# Designing a minibinder against DNA polymerase III subunit chi

This site on DNA polymerase III subunit chi from Rhodoferax sp. mixes aromatic and other nonpolar side chains with acidic and hydroxyl groups, spread over helices and loops. A binder must shield the oily parts from water without burying polar groups that have no partner. Every structure and outcome below is a prediction from modeled complexes, not a measurement.

Target sequence: MTAVAFHFNVDDRLGYACRWLRKAVNQRARVVVIGPPKTLQELDLALWTLSETEFLPHCQSAASPEMVERSPIVLVNSVETGMHGDIMLNLGDHVPVGFEQFERVTEVVTQGEVERASARQRWKHYQASGCTIVQHDLAPQGGR

Starting binder sequence: SDKEKYEKLFRKAVKLLKEGLSEDEKIKLESIIEKLKSIDLKSKEENETIKFFIDNLSEFLSQ

The two are predicted to dock like this:
């Protein structure tokens, strides 16, 4: 059964996604990233420029089969039947069709009210699907 | 050494990507790709890594 992790109160979604992806690849996970085309185009460039010394390997799902097989990060607009990975990173506003093919789903939620409302809808969907759900609150804990 | 050439070309490619993807930057990136093709690090594994980088950058520029 798919396990879902929500990361709430993220202030820079793409920056957080890049750092999270680098960590996941360093831990040898294969990650499929789903999201709107414009979001994935911005992420693609961010991944290319993340480090001046190291290439973080990634490709689009339309790349050659060899490149898709070799890439620890694959950017997709939708999940295709038979697509495999350890983790799906969702940068879109909807629960992706086919999320249950993955062992884990990671959600990244910024602080906007619209984004939080959308995330709550996705949370309900995962919960109704029987997923275990954990959350990580990234907001600085205020106060003294 | 060819490893130093690779590292300089990689760093230059990252700088160009940060400047934007205008036609001028794409032309320069394509020149970097051609220079990378002549690098031989004397290791099959390292040369395969260079080829993987070249293929990825080429596909990125073609979108």

The binder has 63 residues and three helices. Each candidate carries substitutions in the binder and is compared with the parent sequence, the best design up to that point.

1. F53S and N56S shorten two side chains in helix 3. Both original residues touch target W48 and F55, and binder N56 also reaches target M67. The candidate ranks better and becomes the parent sequence. Binder S53 retains target F55 and binder S56 retains target W48, while binder F10 and V14 now meet that tryptophan too. The smaller pair may let helix 1 settle closer.

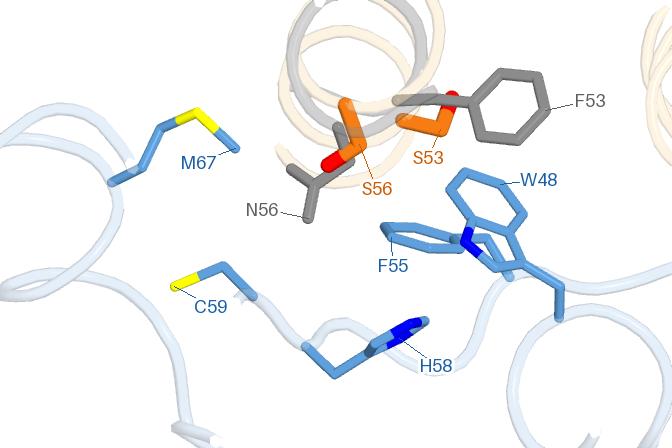
F53S and N56S near target W48, F55 and M67, with old side chains gray, new ones orange and target residues blue. The close-ups each come from a single predicted structure, whose polar contacts are dashed; the discussion ignores those that don't recur across predictions.

2. R11Q removes a positive charge from helix 1, where the arginine only grazes target E52 and T53. Predicted affinity is far lower, and no reliable complex emerges. Attraction to the acidic target loop may matter, but such light contacts do not explain the loss.

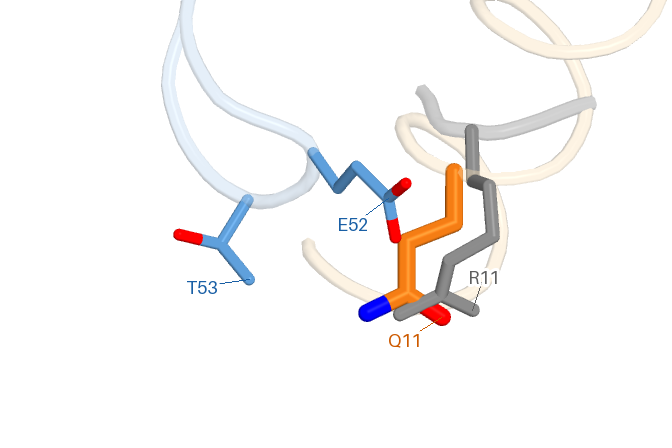
R11Q beside target E52 and T53.

3. F10I and F52Y alter two phenylalanines. Binder F10 lies against target W48 and the E52–F55 loop, and binder F52 against target F55, M67, R70 and S71. The pair scores far below the parent sequence, leaving the binder's position uncertain. Either the lost flat ring or the added hydroxyl could be responsible.

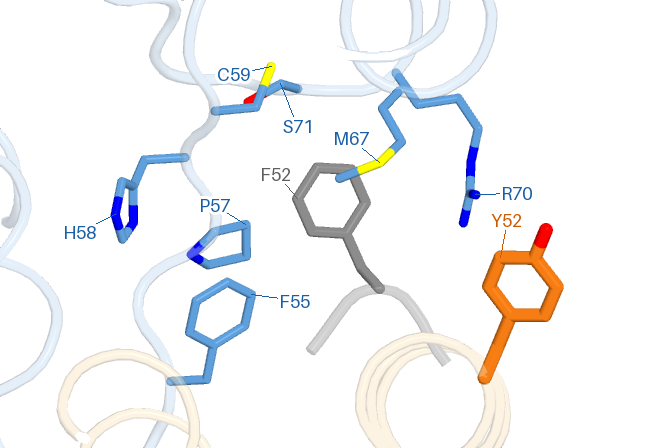
F52Y, overlaid on the parent pose, near target F55, P57, M67 and S71.

4. K18R changes a lysine resting on target T49, and F52E replaces the ring touching target F55, M67, R70 and S71. Together they are predicted to impair binding severely, with no dependable placement. A carboxylate against nonpolar surface is a plausible cause, though the arginine may contribute.

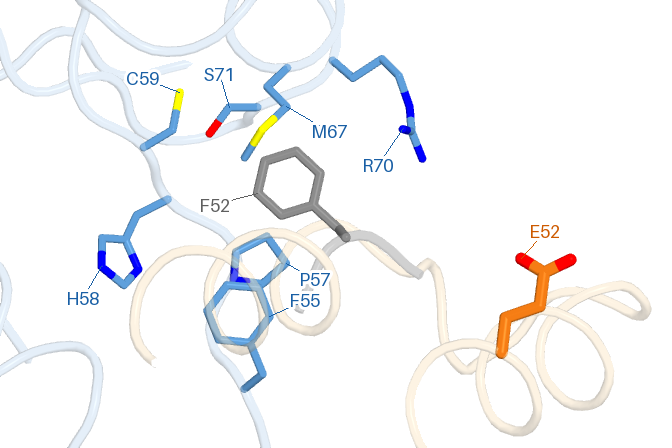
F52E, overlaid on the parent pose, near target F55, P57, M67 and R70.

5. T49D and S56D put acids in helix 3, where the threonine touches target F55 and the serine target W48. This candidate ranks far worse and has no well-defined binding mode. Stripping water from charges beside aromatic rings is probably costly.

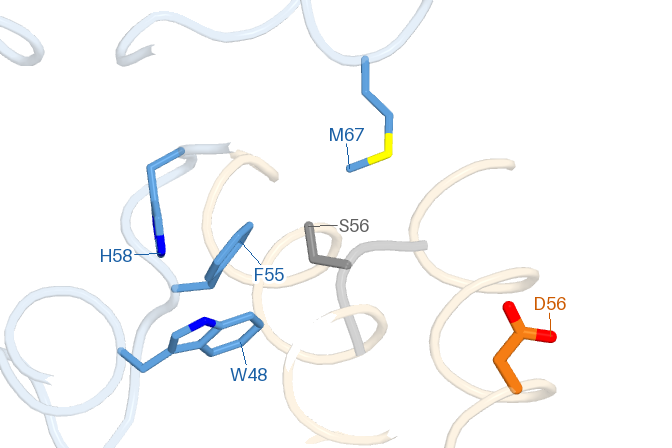
S56D, overlaid on the parent pose, near target W48 and F55.

6. V14F enlarges a helix 1 residue that touches target W48 and T49. The candidate scores far above the parent sequence and replaces it. The new ring spans target T49, S51 and E52. Binder L17, L36 and T49 gain contacts with target T49, F55 and P57, respectively, while a few others lapse. Phenylalanine probably covers the junction of target helix and loop more fully than valine, reseating the binder.

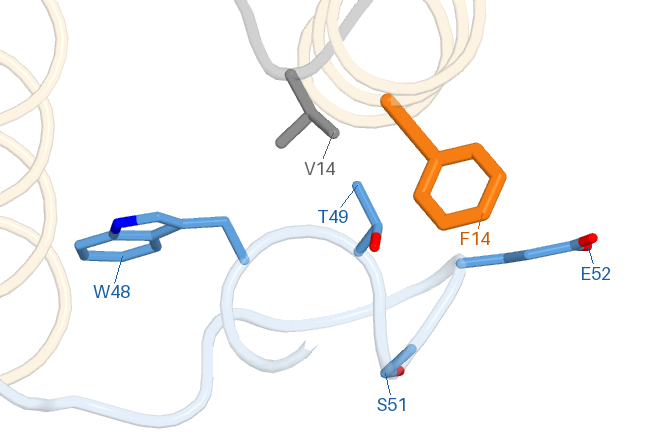
V14F near target W48, T49, S51 and E52.

7. L16A trims a leucine with no persistent target contact, and D55N neutralizes an aspartate that brushes target M67. The combination is expected to hurt greatly, and the complex cannot be modeled with confidence. The original contacts offer no explanation.

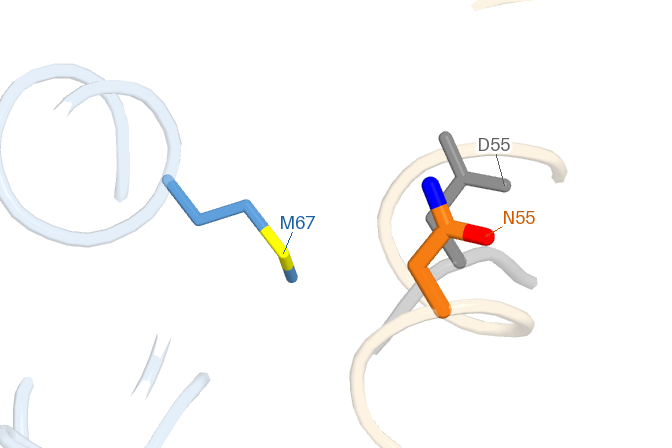
D55N beside target M67.

8. R11V replaces an arginine that now has no regular target partner, while F52Y modifies the ring touching target P57, H58, M67, R70 and S71. Predicted affinity is much lower, with no trustworthy pose. Both positions have figured in earlier losses, so either substitution could be the cause.

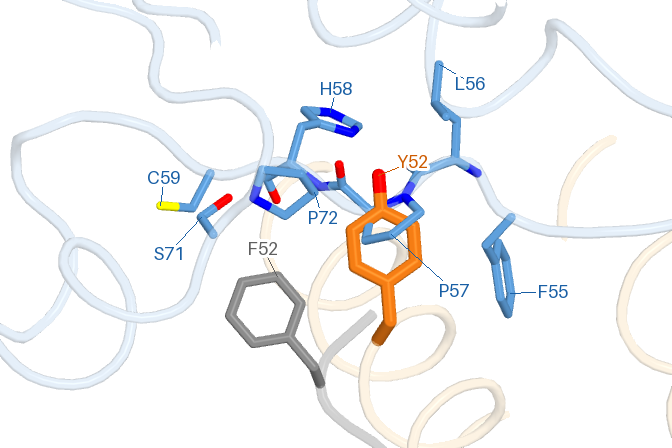
F52Y, overlaid on the parent pose, near target P57, H58, C59 and S71.

9. D55N alone changes the aspartate at the edge of target M67. The candidate ranks about level with the parent sequence, which is retained. Asparagine makes fuller contact with the methionine, but neither that nor the lost charge appears to matter much.

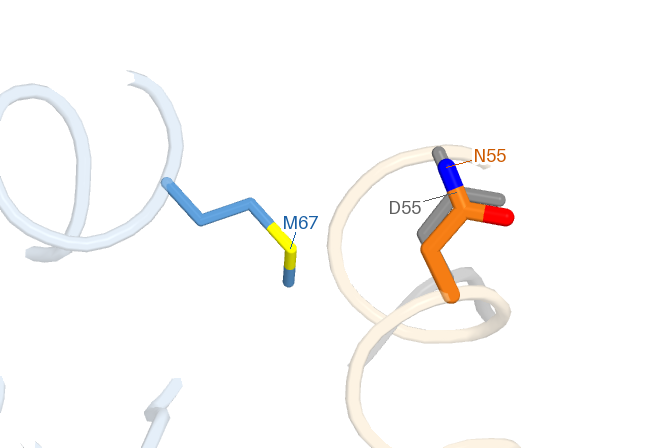
D55N next to target M67.

10. L16A alone shortens the helix 1 leucine that lacks a lasting target contact. It scores far below the parent sequence, enough to account for candidate 7. Alanine also stays clear of the target, yet binder L36 loses target F55 and binder T49 loses target P57. The leucine may help position the binder's helices in this sequence.

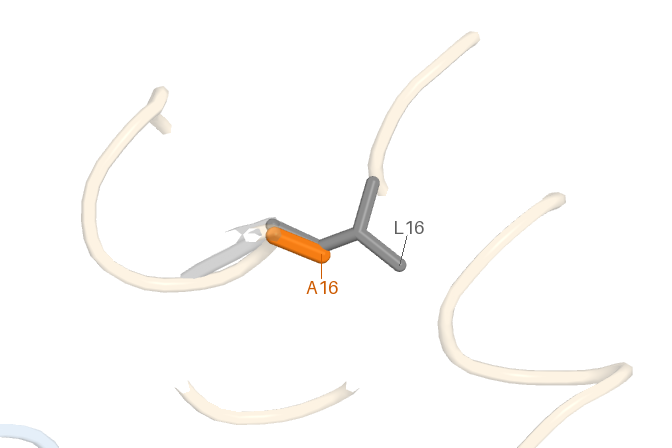
L16A, with no target residue close enough to draw.

11. F52E and E59Q alter helix 3. The phenylalanine touches target P57, H58, M67, R70 and S71, and the glutamate touches target A63. The candidate ranks much worse, and its orientation is unresolved. Sharing F52E with candidate 4 casts suspicion on that substitution, without isolating it.

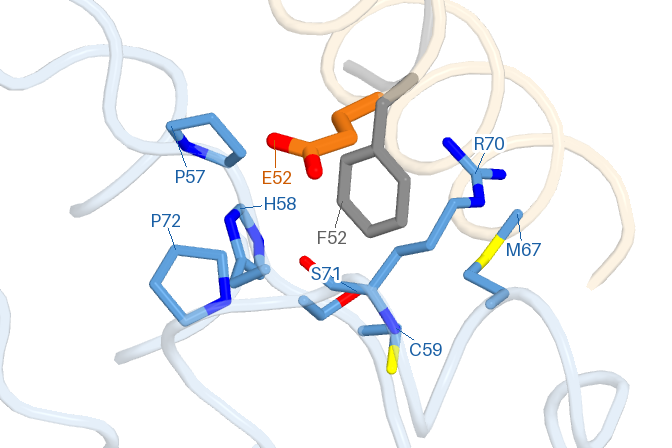
F52E near target P57, H58, M67 and R70.

12. L16A is paired with I50L in helix 3. Neither original residue touches the target consistently. The pair is predicted to improve binding, and both pass into the parent sequence. Binder L50 now reaches target F55, although binder S53 loses a contact with target W48. Only I50L separates this candidate from candidate 10, so it more than offsets the alanine's cost. Leucine's branch point, farther from the backbone, may suit both the helix and the target ring.

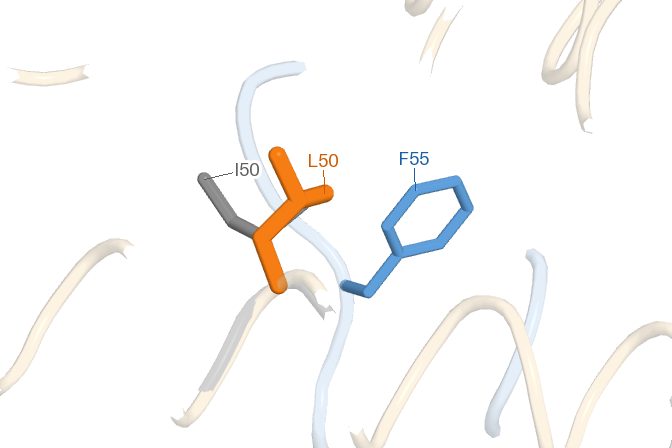
I50L beside target F55.

13. F14W enlarges the ring over target T49, S51 and E52, and L36F enlarges the helix 2 residue touching target F55. These substitutions are expected to hurt badly, and no convincing arrangement is found. Crowding at either position is plausible.

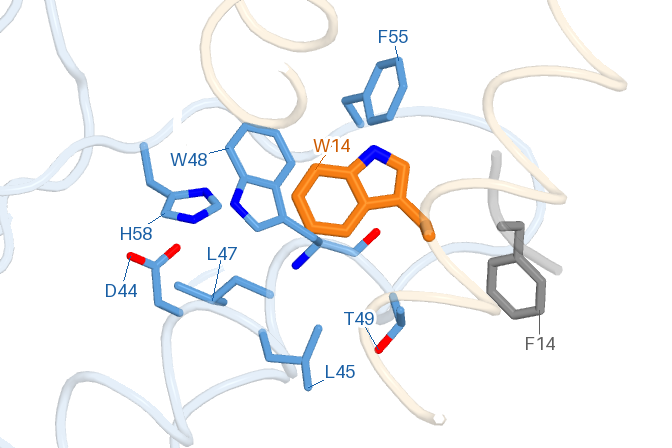
F14W, overlaid on the parent pose, near target W48, T49 and F55.

14. F14Y and F60H make two rings more polar. Binder F14 covers target T49, S51 and E52, and binder F60 covers target D44, L45 and W48. Predicted affinity is far lower. Tyrosine loses target S51, while histidine loses target L45 and only skims the other two. Binder E59 gains a hydrogen bond to the backbone of target S64, but this apparently cannot replace the lost packing.

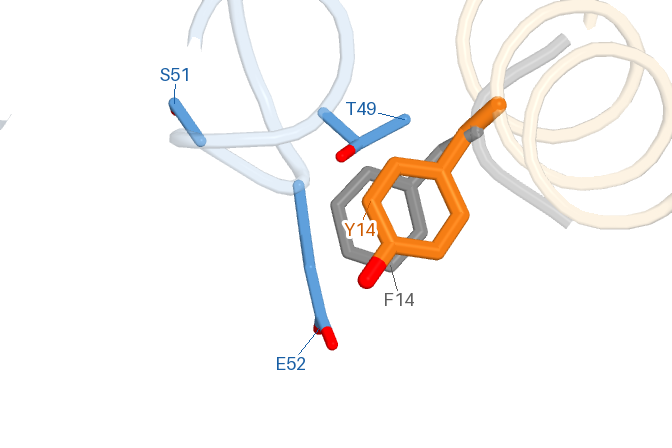
F14Y near target T49, S51 and E52.

15. F52I and S53P change neighbors in helix 3. The phenylalanine contacts target P57, H58, C59, M67 and S71, and the serine contacts target F55. The candidate scores far below the parent sequence, without a credible docked structure. Proline may disrupt the helix, and isoleucine may cover too little surface.

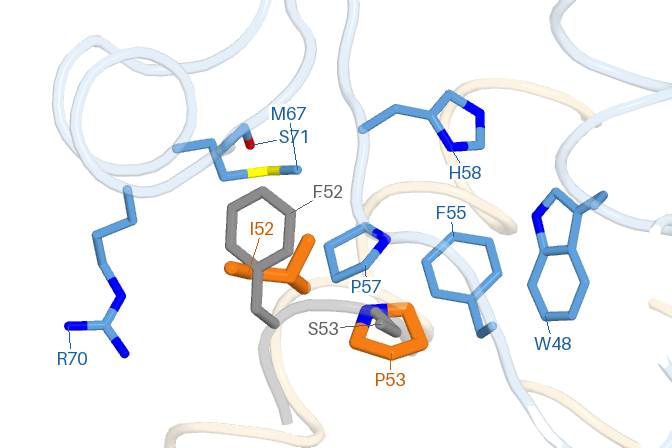
F52I and S53P near target F55, P57, H58 and M67.

16. F10H changes the ring lying along target S51–F55, and L21E changes a loop leucine that lightly touches target L45. They are predicted to impair binding greatly. Histidine forms hydrogen bonds to the backbone of target S51–E54, while the glutamate makes no sustained contact. Such bonds may merely replace those made to water, though the lost leucine could also matter.

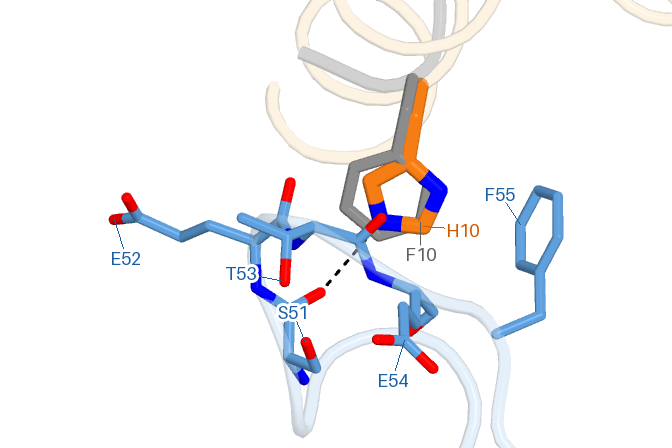
F10H along target S51, E52, T53, E54 and F55.

17. S53F and S56R enlarge both serines introduced in candidate 1. Binder S53 touches target F55, while binder S56 touches target W48 and hydrogen-bonds to the backbone of target H58. The candidate ranks far worse, and its placement is unreliable. Limited room here would explain both this result and the first.

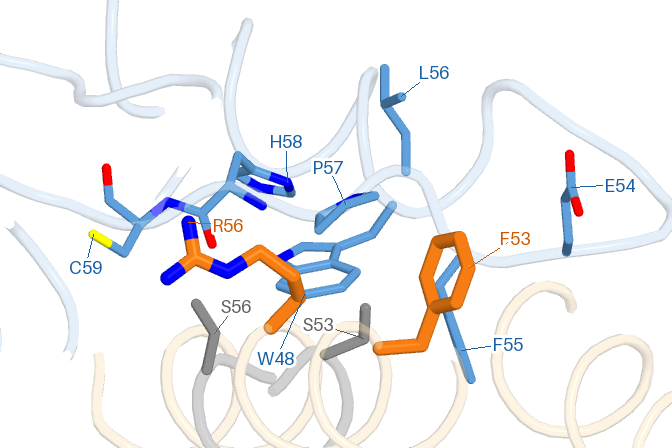
S56R and S53F, overlaid on the parent pose, near target W48, F55 and H58.

Candidate 12 is the best design overall, carrying V14F, L16A, I50L, F53S and N56S. It ranks far better than the start, and its interface is predicted with confidence.

Final binder sequence: SDKEKYEKLFRKAFKALKEGLSEDEKIKLESIIEKLKSIDLKSKEENETLKFSIDSLSEFLSQ

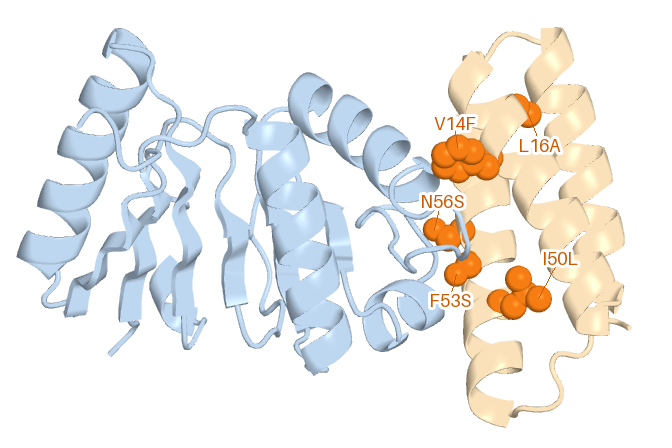
The final complex, with the target pale blue, the binder pale orange and side chains that differ from the start as orange spheres.

For this target, the predictions favor a nonpolar surface built around target W48 and F55. Binder L17 and L57 meet the tryptophan, and binder L36, L50 and L57 meet the phenylalanine. Four binder phenylalanines extend this surface: F10 along target S51–F55, F14 over target T49–E52, F52 against target P57–C59 and M67, and F60 on target D44, L45 and W48. Small serines are favored as a pair at binder positions 53 and 56.

Single substitutions support phenylalanine over valine at binder position 14 and arginine over glutamine at 11, and they caution against L16A without I50L. Binder position 55 accepts aspartate or asparagine. The evidence on what else to avoid comes from paired substitutions and is less certain. The predictions disfavor polar replacements for the four phenylalanines, added bulk at binder positions 14 and 36, acids beside the target's aromatic rings, and proline within helix 3.